Mutations at the interface of a nanobody and 3-hydroxyacyl-[acyl-carrier-protein] dehydratase

The target is a bacterial 3-hydroxyacyl-[acyl-carrier-protein] dehydratase, with the sequence: MSDITATLPHRFPFLFVDRVTESEPGKFARGYKNVSHNEWFFSGHFPNDPIMPGLLIAEAMAQMGAFAVSTSFGGGLLVSVKDLQFKASVKPGDRLDLSFEIISERGPFLTGKGVATVDGKLVARADEMLIFRQPK

The binder is a nanobody of 115 residues, which begins as: QVQLQESGGGLVQAGGSLRLSCAVSGIEVDVYTMYWYRQAPGKQRELVAIIRSLGETKYADSAKGRFTISRDNTKNTVYLQMDNLKPEDTAVYYCNAKFVDNDYWGQGTQVTVSS

This is the structural model for those sequences.
């Protein structure tokens, strides 16, 4: 079993992290998703103009949070997102670079800042993602 | 195009102060981790200070208590305030930005501290 599926309960078609490249428990995690031409969401979003849905980019940022925590947990439920902005489109062939930085871990709640880039350029940011951590 | 441009270097007497600036275009200083490095003649380049996306700062032992890294997100600029300068601080100071596999450097600004 890969490191990704050992940490995240998500599976196809809702697993949006391919690799973790750097992490410091309790501080941050960084990694990526390869956004291939074969992604299921391109057929409907949009047939003549394939663009990764912004809310799926937000989901990918939130999933990265599971690798930033000091103590692992069973699953995470996204509760709220503050100041979510989408700055550029993500298209087939892009590598979506993801970063989640912890603001706080308090009881079952995890709060962090999410960032996504393609080729070093910002495509999405969420200044505060609040996640409810389920026990293992 | 990503550009990092340092300024504010110069000649200063020991005990003096300088403020270095790093003007950044093409990327955001509150998304990337921003670094100051320095390189003295005949020595390896060494880390001086870090400011992370959320604002956390870290310093090398040689800089702690004397140097302060900061940023202004509206001007997209990073600063290094250097106080109580010593001749050992003489070096070219470099601004550096890193995010995942992206790593950008400025050309450097010379700081010379006379005894």
């Amino acid at each position: 079993m890969s490191d990704i599926t050992a940490t995240l309960p998500h599976r196809f078609p809702f697993l949006f992290v391919d690799r973790v490249t750097e992490s410091e428990p309790g501080k941050f995690a960084r990694g990526y998703k390869n956004v291939s031409h074969n992604e299921w969401f391109f057929s409907g979003h949009f047939p003549n103009d394939p663009i990764m849905p912004g809310l799926l980019i937000a989901e990918a940022m939130a999933q990265m949070g599971a690798f930033a925590v000091s103590t692992s947990f069973g699953g995470g439920l996204l509760v709220s997102v503050k100041d979510l902005q989408f700055k550029a489109s993500v298209k087939p062939g892009d590598r979506l670079d993801l970063s989640f930085e912890i603001i706080s871990e308090r009881g079952p709640f995890l709060t962090g800042k999410g960032v996504a880039t393609v080729d070093g350029k910002l495509v999405a940011r969420a200044d505060e993602m609040l996640i409810f951590r389920q026990p293992k | 195009q990503v550009q990092l441009q340092e300024s504010g270097g110069g000649l200063v007497q020991a005990g003096g102060s300088l403020r270095l600036s790093c003007a950044v275009s093409g990327i955001e200083v509150d998304v990337y981790t921003m670094y100051w490095y320095r390189q003295a003649p005949g020595k390896q380049r060494e880390l001086v200070a870090i400011i992370r996306s959320l604002g956390e700062t870290k310093y090398a032992d040689s800089a702690k208590g004397r140097f302060t890294i900061s940023r202004d997100n509206t001007k997209n600029t990073v600063y290094l305030q250097m106080d109580n300068l010593k001749p050992e601080d003489t070096a070219v100071y470099y601004c550096n930005a890193k995010f995942v596999d992206n790593d950008y450097w400025g050309q450097g600004t010379q700081v010379t501290v006379s005894s």

The site lies mainly on β-strands of the target, where charged residues such as R30, R95, D97, E101, K113 and R125 are mixed with nonpolar ones such as I103, V115 and L122, beside a loop holding D119 and G120. All three CDRs of the nanobody reach it. Residues are numbered sequentially along each chain, without an antibody numbering scheme. Every structure and every effect of a mutation described here is inferred by computation rather than measured. Each design is made from, and compared with, the best so far, called the working design.

The pair S53→G and D101→R renders the binder more potent at binding the target, as predicted. In CDR2, G53 hydrogen bonds through its backbone to the target's E101 and K113, the same partners that serine had. In CDR3, D101 formed a salt bridge with the target's R95, whereas arginine packs against R95, despite their like charge, and bridges to the target's D97 and D119. Elsewhere, the binder's R52 and K58 gain salt bridges to the target's E24, and its L54 gains a backbone hydrogen bond to the target's E101. Reaching the acidic pair plausibly helps, although neither mutation is tested alone. Both are carried forward.

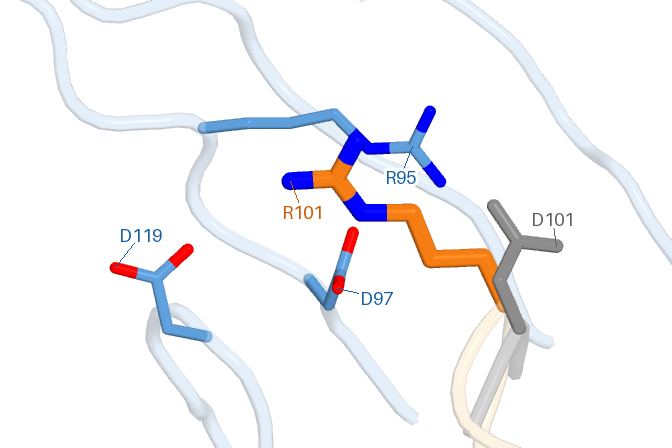
D101→R beside the target's R95, D97 and D119, with the old side chain in gray, the new one in orange and target residues in blue. In every panel, a dashed line is a polar contact in that particular model; only those that persist from model to model count as bonds in the text.

In terms of binding the target, L54→F is predicted to make the binder far inferior to the working design. The leucine, in CDR2, packs against the target's E101, I103 and K113, but with phenylalanine no reliable complex is predicted. Both side chains are hydrophobic, so the likely difficulty is fitting a rigid, wider ring into this space.

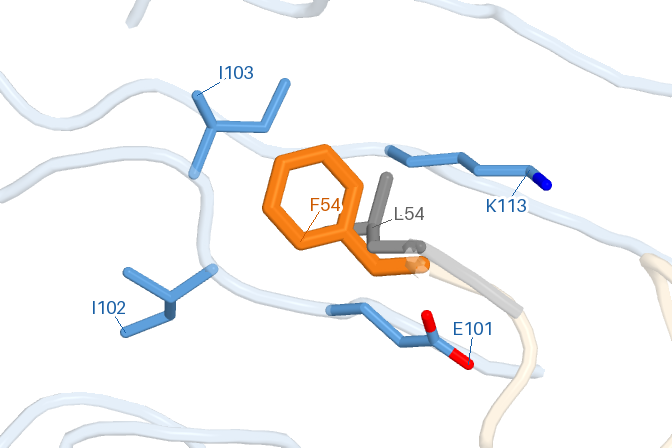
L54→F with the target's E101, I103 and K113.

As a result of F99→S, much of the predicted affinity toward the target is lost. The CDR3 phenylalanine lies across the target's R30, D97, S99, V115 and T117, and the serine variant finds no convincing placement. A small polar side chain probably leaves too much of this strand surface uncovered.

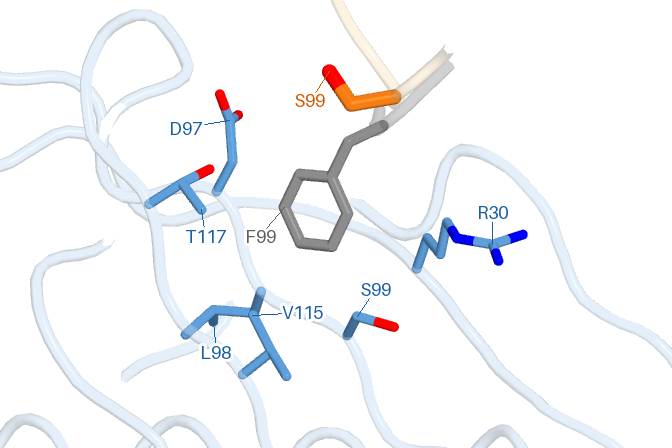
F99→S with the target's R30, D97, S99, V115 and T117.

With R52→K and K98→W in place, the target is expected to be engaged far worse than by the working design. R52, in CDR2, bridges to the target's E24 and packs on its F28, close to the like-charged K27, while K98, in CDR3, only grazes the target's R30. The variant cannot be positioned with confidence. Lysine keeps the charge but loses arginine's flat guanidinium group, and tryptophan adds considerable bulk, so either could be responsible.

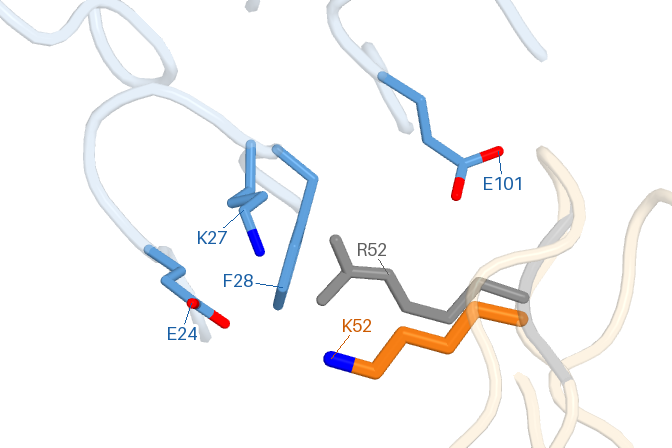
R52→K with the target's E24, K27, F28 and E101.

A design combining D30→W and F99→S is predicted to bind far more loosely than the working design. No dependable binding mode emerges. The mutations remove both the salt bridge from D30, in CDR1, to the target's R125 and the packing of the binder's F99. Since F99→S has this effect by itself, the result says little about tryptophan at position 30.

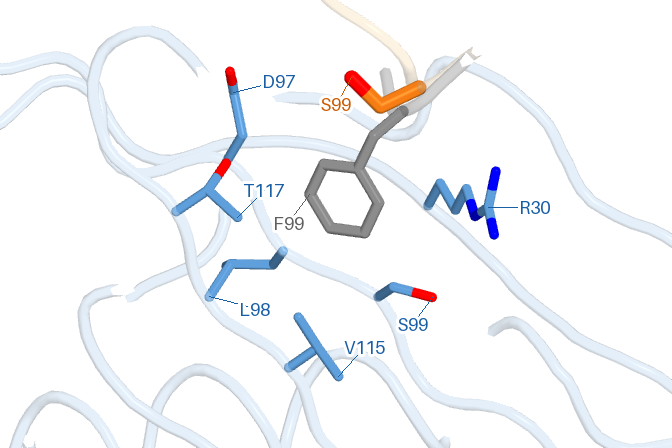
F99→S, overlaid on the earlier design's pose, with the target's R30, D97, S99, V115 and T117.

D30→Y renders the binder less potent in its predicted binding. Tyrosine keeps the backbone hydrogen bond to the target's K113, but replaces the salt bridge to the target's R125 with a hydrogen bond and packing. The binder's E28 also loses its contact with the target's L122, and its G53 no longer bonds to K113. This suggests that a compact acid suits this basic patch better than a large neutral ring, which may also displace its neighbors.

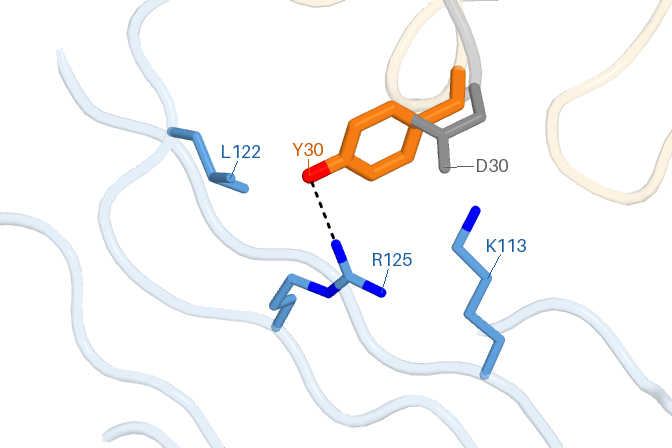
D30→Y with the target's K113, L122 and R125.

For binding the target, E28→L is expected to leave the binder inferior to the working design. The CDR1 glutamate packs on the target's L122, whereas leucine only brushes L122 and R125, and the binder's V31 loses its own contact with L122. A hydrophobic residue might seem the natural partner for a leucine, but the longer, unbranched glutamate appears to lie against it better.

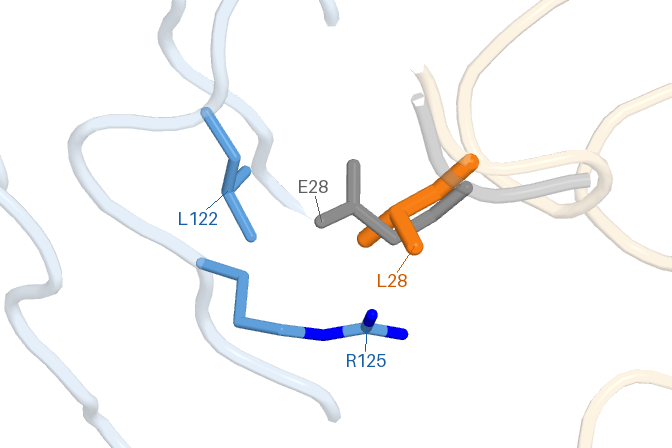
E28→L with the target's L122 and R125.

As a result of R52→D, V100→M and R101→K, predicted affinity is lost. Aspartate at 52 gives up the bridge to the target's E24 and sits near the like-charged E101 of the target. In CDR3, methionine keeps valine's packing on the target's R30 and D97 and adds G31. Lysine at 101 remains close to the target's R95, but without arginine's compensating bridges to D97 and D119. Hydrogen bonds also disappear from the binder's T33 to the target's R30, and from its G53 and L54 to the target's E101. Poorer charge matching is a reasonable explanation, though the blame cannot be divided among the mutations.

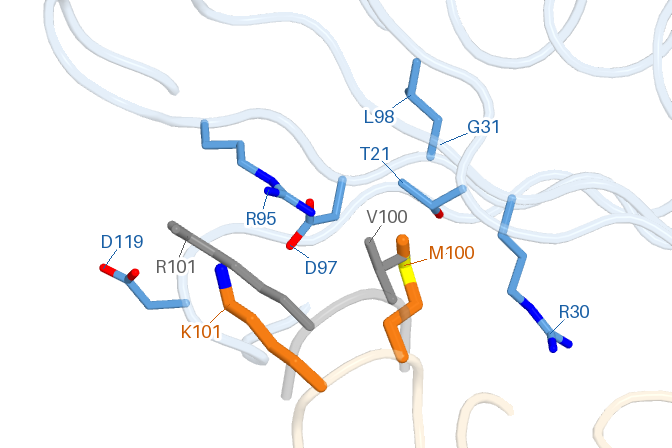
V100→M and R101→K with the target's R30, G31, R95, D97 and D119.

With G26→N, R52→N and L54→I in place, the target is predicted to be engaged better than by the working design. Position 26, in CDR1, scarcely meets the target's K121 before or after. Asparagine at 52 gives up arginine's contacts with the target's E24 and F28 and only lightly touches its E101. Isoleucine at 54 still packs on the target's I103 and K113, but lacks leucine's contacts with E101. These contacts do not readily explain the gain, although a neutral residue at 52 may help by avoiding repulsion from both K27 and E101 of the target. All three mutations enter the working design.

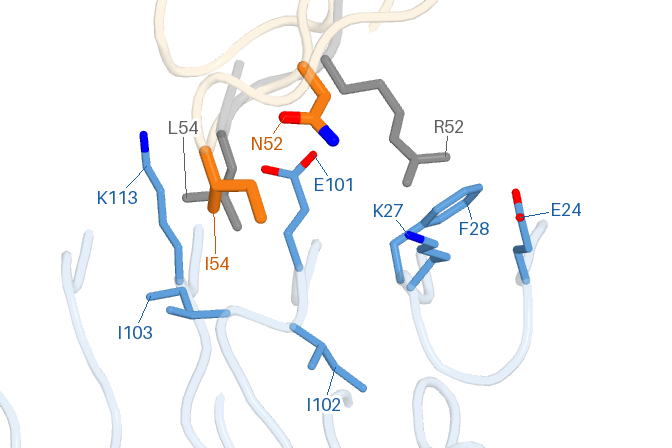
L54→I and R52→N with the target's E24, K27, F28, E101, I103 and K113.

The design carrying D103→N is indistinguishable in predicted affinity from the working design. Neither side chain at this CDR3 position makes a lasting contact with the target, so the charge seems to matter little. The working design keeps D103.

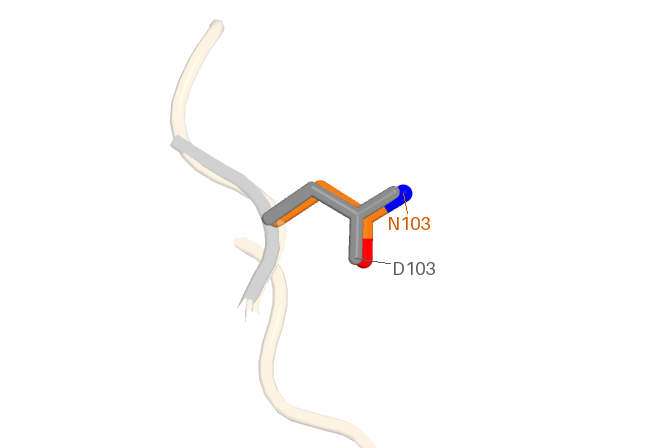
D103→N, with no target residue near enough to be drawn.

Together, E28→W, V31→H and F99→L render the binder far less potent in the prediction. In the working design, E28 and V31 of CDR1 both rest on the target's L122, V31 also meets its V115, and F99 covers its D97, S99, V115 and T117. The variant yields no trustworthy complex. Larger rings in CDR1 could crowd the nonpolar patch, but this design alone cannot separate that from the change in CDR3.

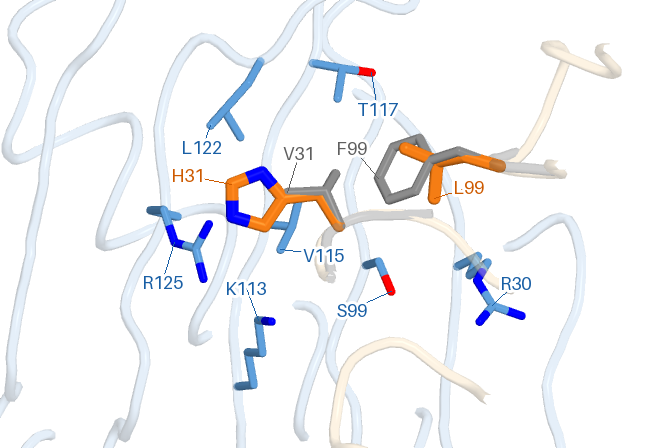
V31→H and F99→L, overlaid on the earlier design's pose, with the target's R30, S99, V115, T117 and L122.

In terms of modelled binding, I27→W, V31→Y and T33→D make the binder far inferior to the working design. Of these CDR1 residues, I27 just reaches the target's G120, V31 packs on its V115 and L122, and T33 hydrogen bonds to its R30. The variant's placement is too uncertain to give new contacts. Excess bulk at 31 is again a candidate, but the other mutations may contribute as much.

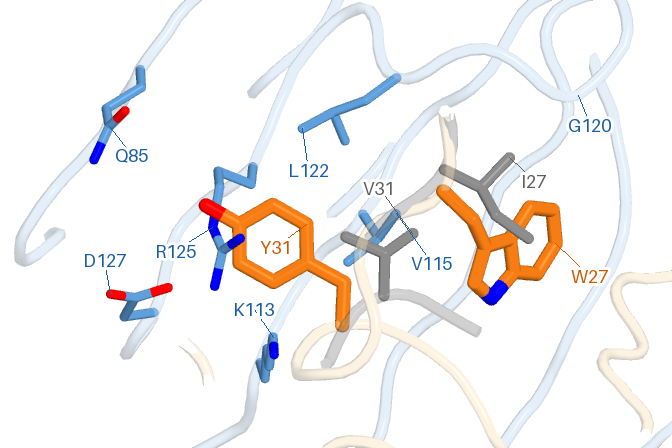
V31→Y and I27→W, overlaid on the earlier design's pose, with the target's V115, G120, L122 and R125.

As a result of N26→G, I54→Y and Y104→E, computed affinity falls sharply. No credible pose is found. The binder's N26 and Y104 are peripheral, the first skimming the target's K121 and the second its D119 and G120, while I54 packs on the target's I103 and K113. Given the earlier result with phenylalanine, the ring at 54 is the leading suspect, though glutamate at 104 could also be repelled by D119.

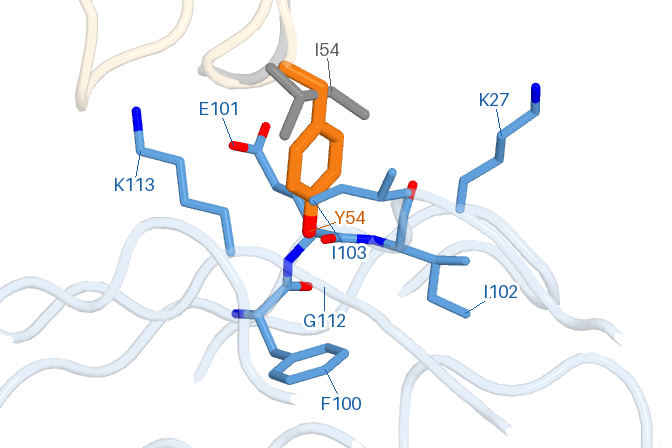
I54→Y, overlaid on the earlier design's pose, with the target's E101, I103 and K113.

With G53→H and R101→E in place, the target is expected to be engaged far worse than by the working design. The complex is no longer modelled reliably. The backbone of G53 bonds to the target's E101 and K113, an approach that may leave no room for histidine. Glutamate at 101 puts a negative charge where arginine bridged the target's D97 and D119. However, the starting design held an aspartate there, so charge reversal need not be the whole explanation.

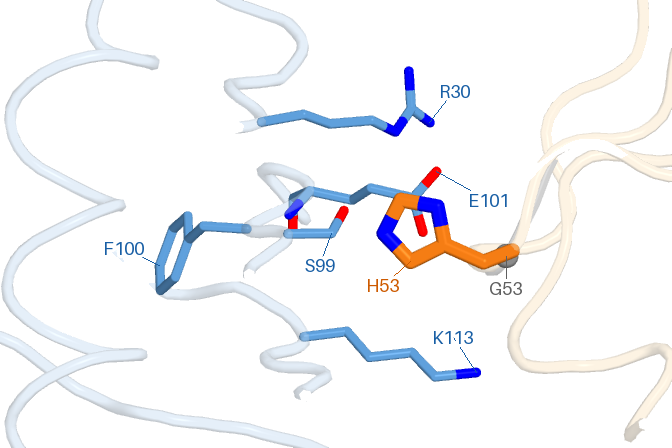
G53→H, overlaid on the earlier design's pose, with the target's S99, F100, E101 and K113.

The design carrying F99→L alone is predicted to bind more tightly than the working design. Phenylalanine packed on the target's D97, S99, V115 and T117, whereas leucine packs on its R30, and the binder's K58 loses its bridge to the target's E24. The contacts do not account for the improvement. Set beside the serine result, it suggests that position 99 needs nonpolar bulk but no aromatic ring. It also implicates E28→W or V31→H in the earlier loss that included this leucine. L99 is carried forward.

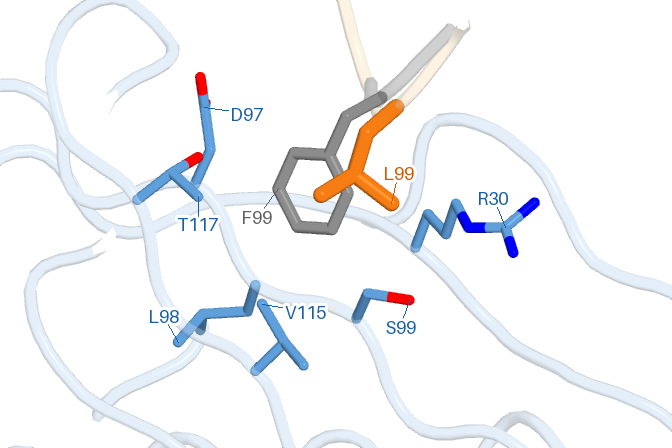
F99→L with the target's R30, D97, S99, V115 and T117.

The combination of D30→Q, G53→R and L99→E renders the binder far less potent, as modelled. The variant has no well-defined position on the target. Glutamine cannot keep the salt bridges that D30 now makes with the target's K113 and R125, arginine adds a long chain where G53 approaches closely, and glutamate puts a charge where L99 packed on the target's R30. Any of these could be costly.

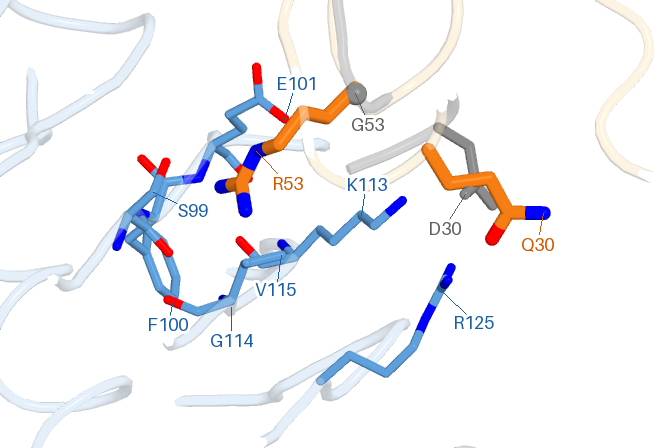
D30→Q and G53→R, overlaid on the earlier design's pose, with the target's E101, K113, V115 and R125.

The best design overall carries G26→N, R52→N, S53→G, L54→I, F99→L and D101→R. Its interface is modelled with confidence, and it is predicted to bind far better than the starting design. Its sequence is: QVQLQESGGGLVQAGGSLRLSCAVSNIEVDVYTMYWYRQAPGKQRELVAIINGIGETKYADSAKGRFTISRDNTKNTVYLQMDNLKPEDTAVYYCNAKLVRNDYWGQGTQVTVSS

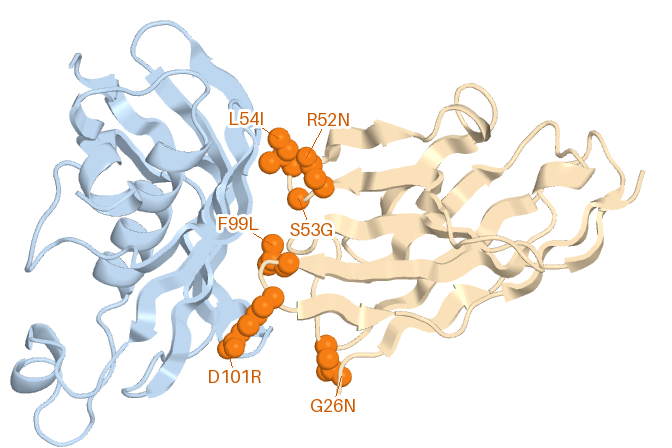
The whole final complex, with the target in pale blue, the binder in pale orange and the side chains that differ from the start as orange spheres.

In CDR1, the predictions favor aspartate at 30, paired with the target's K113 and R125, and glutamate at 28 against its L122. The binder's V31 covers the target's V115 and L122, while Y32 and T33 hydrogen bond to the target's G120 backbone and R30, respectively. In CDR2, they favor an aliphatic residue at 54 against the target's I103 and K113, glycine at 53 and a neutral asparagine at 52, although the last two are only tested alongside other mutations. In CDR3, they favor leucine at 99 on the target's R30, with V100 packing beside it and N102 bonding to the target's G120. Arginine at 101, also never tested alone, reaches the target's D97 and D119.

The predictions argue against an aromatic ring at 54, serine at 99, tyrosine at 30 and leucine at 28. Large side chains at 31 and 53 also warrant caution, on weaker evidence from combined mutations. Overall, the modelled site favors modestly sized nonpolar side chains on its strands, flanked by charges that complement its basic and acidic patches.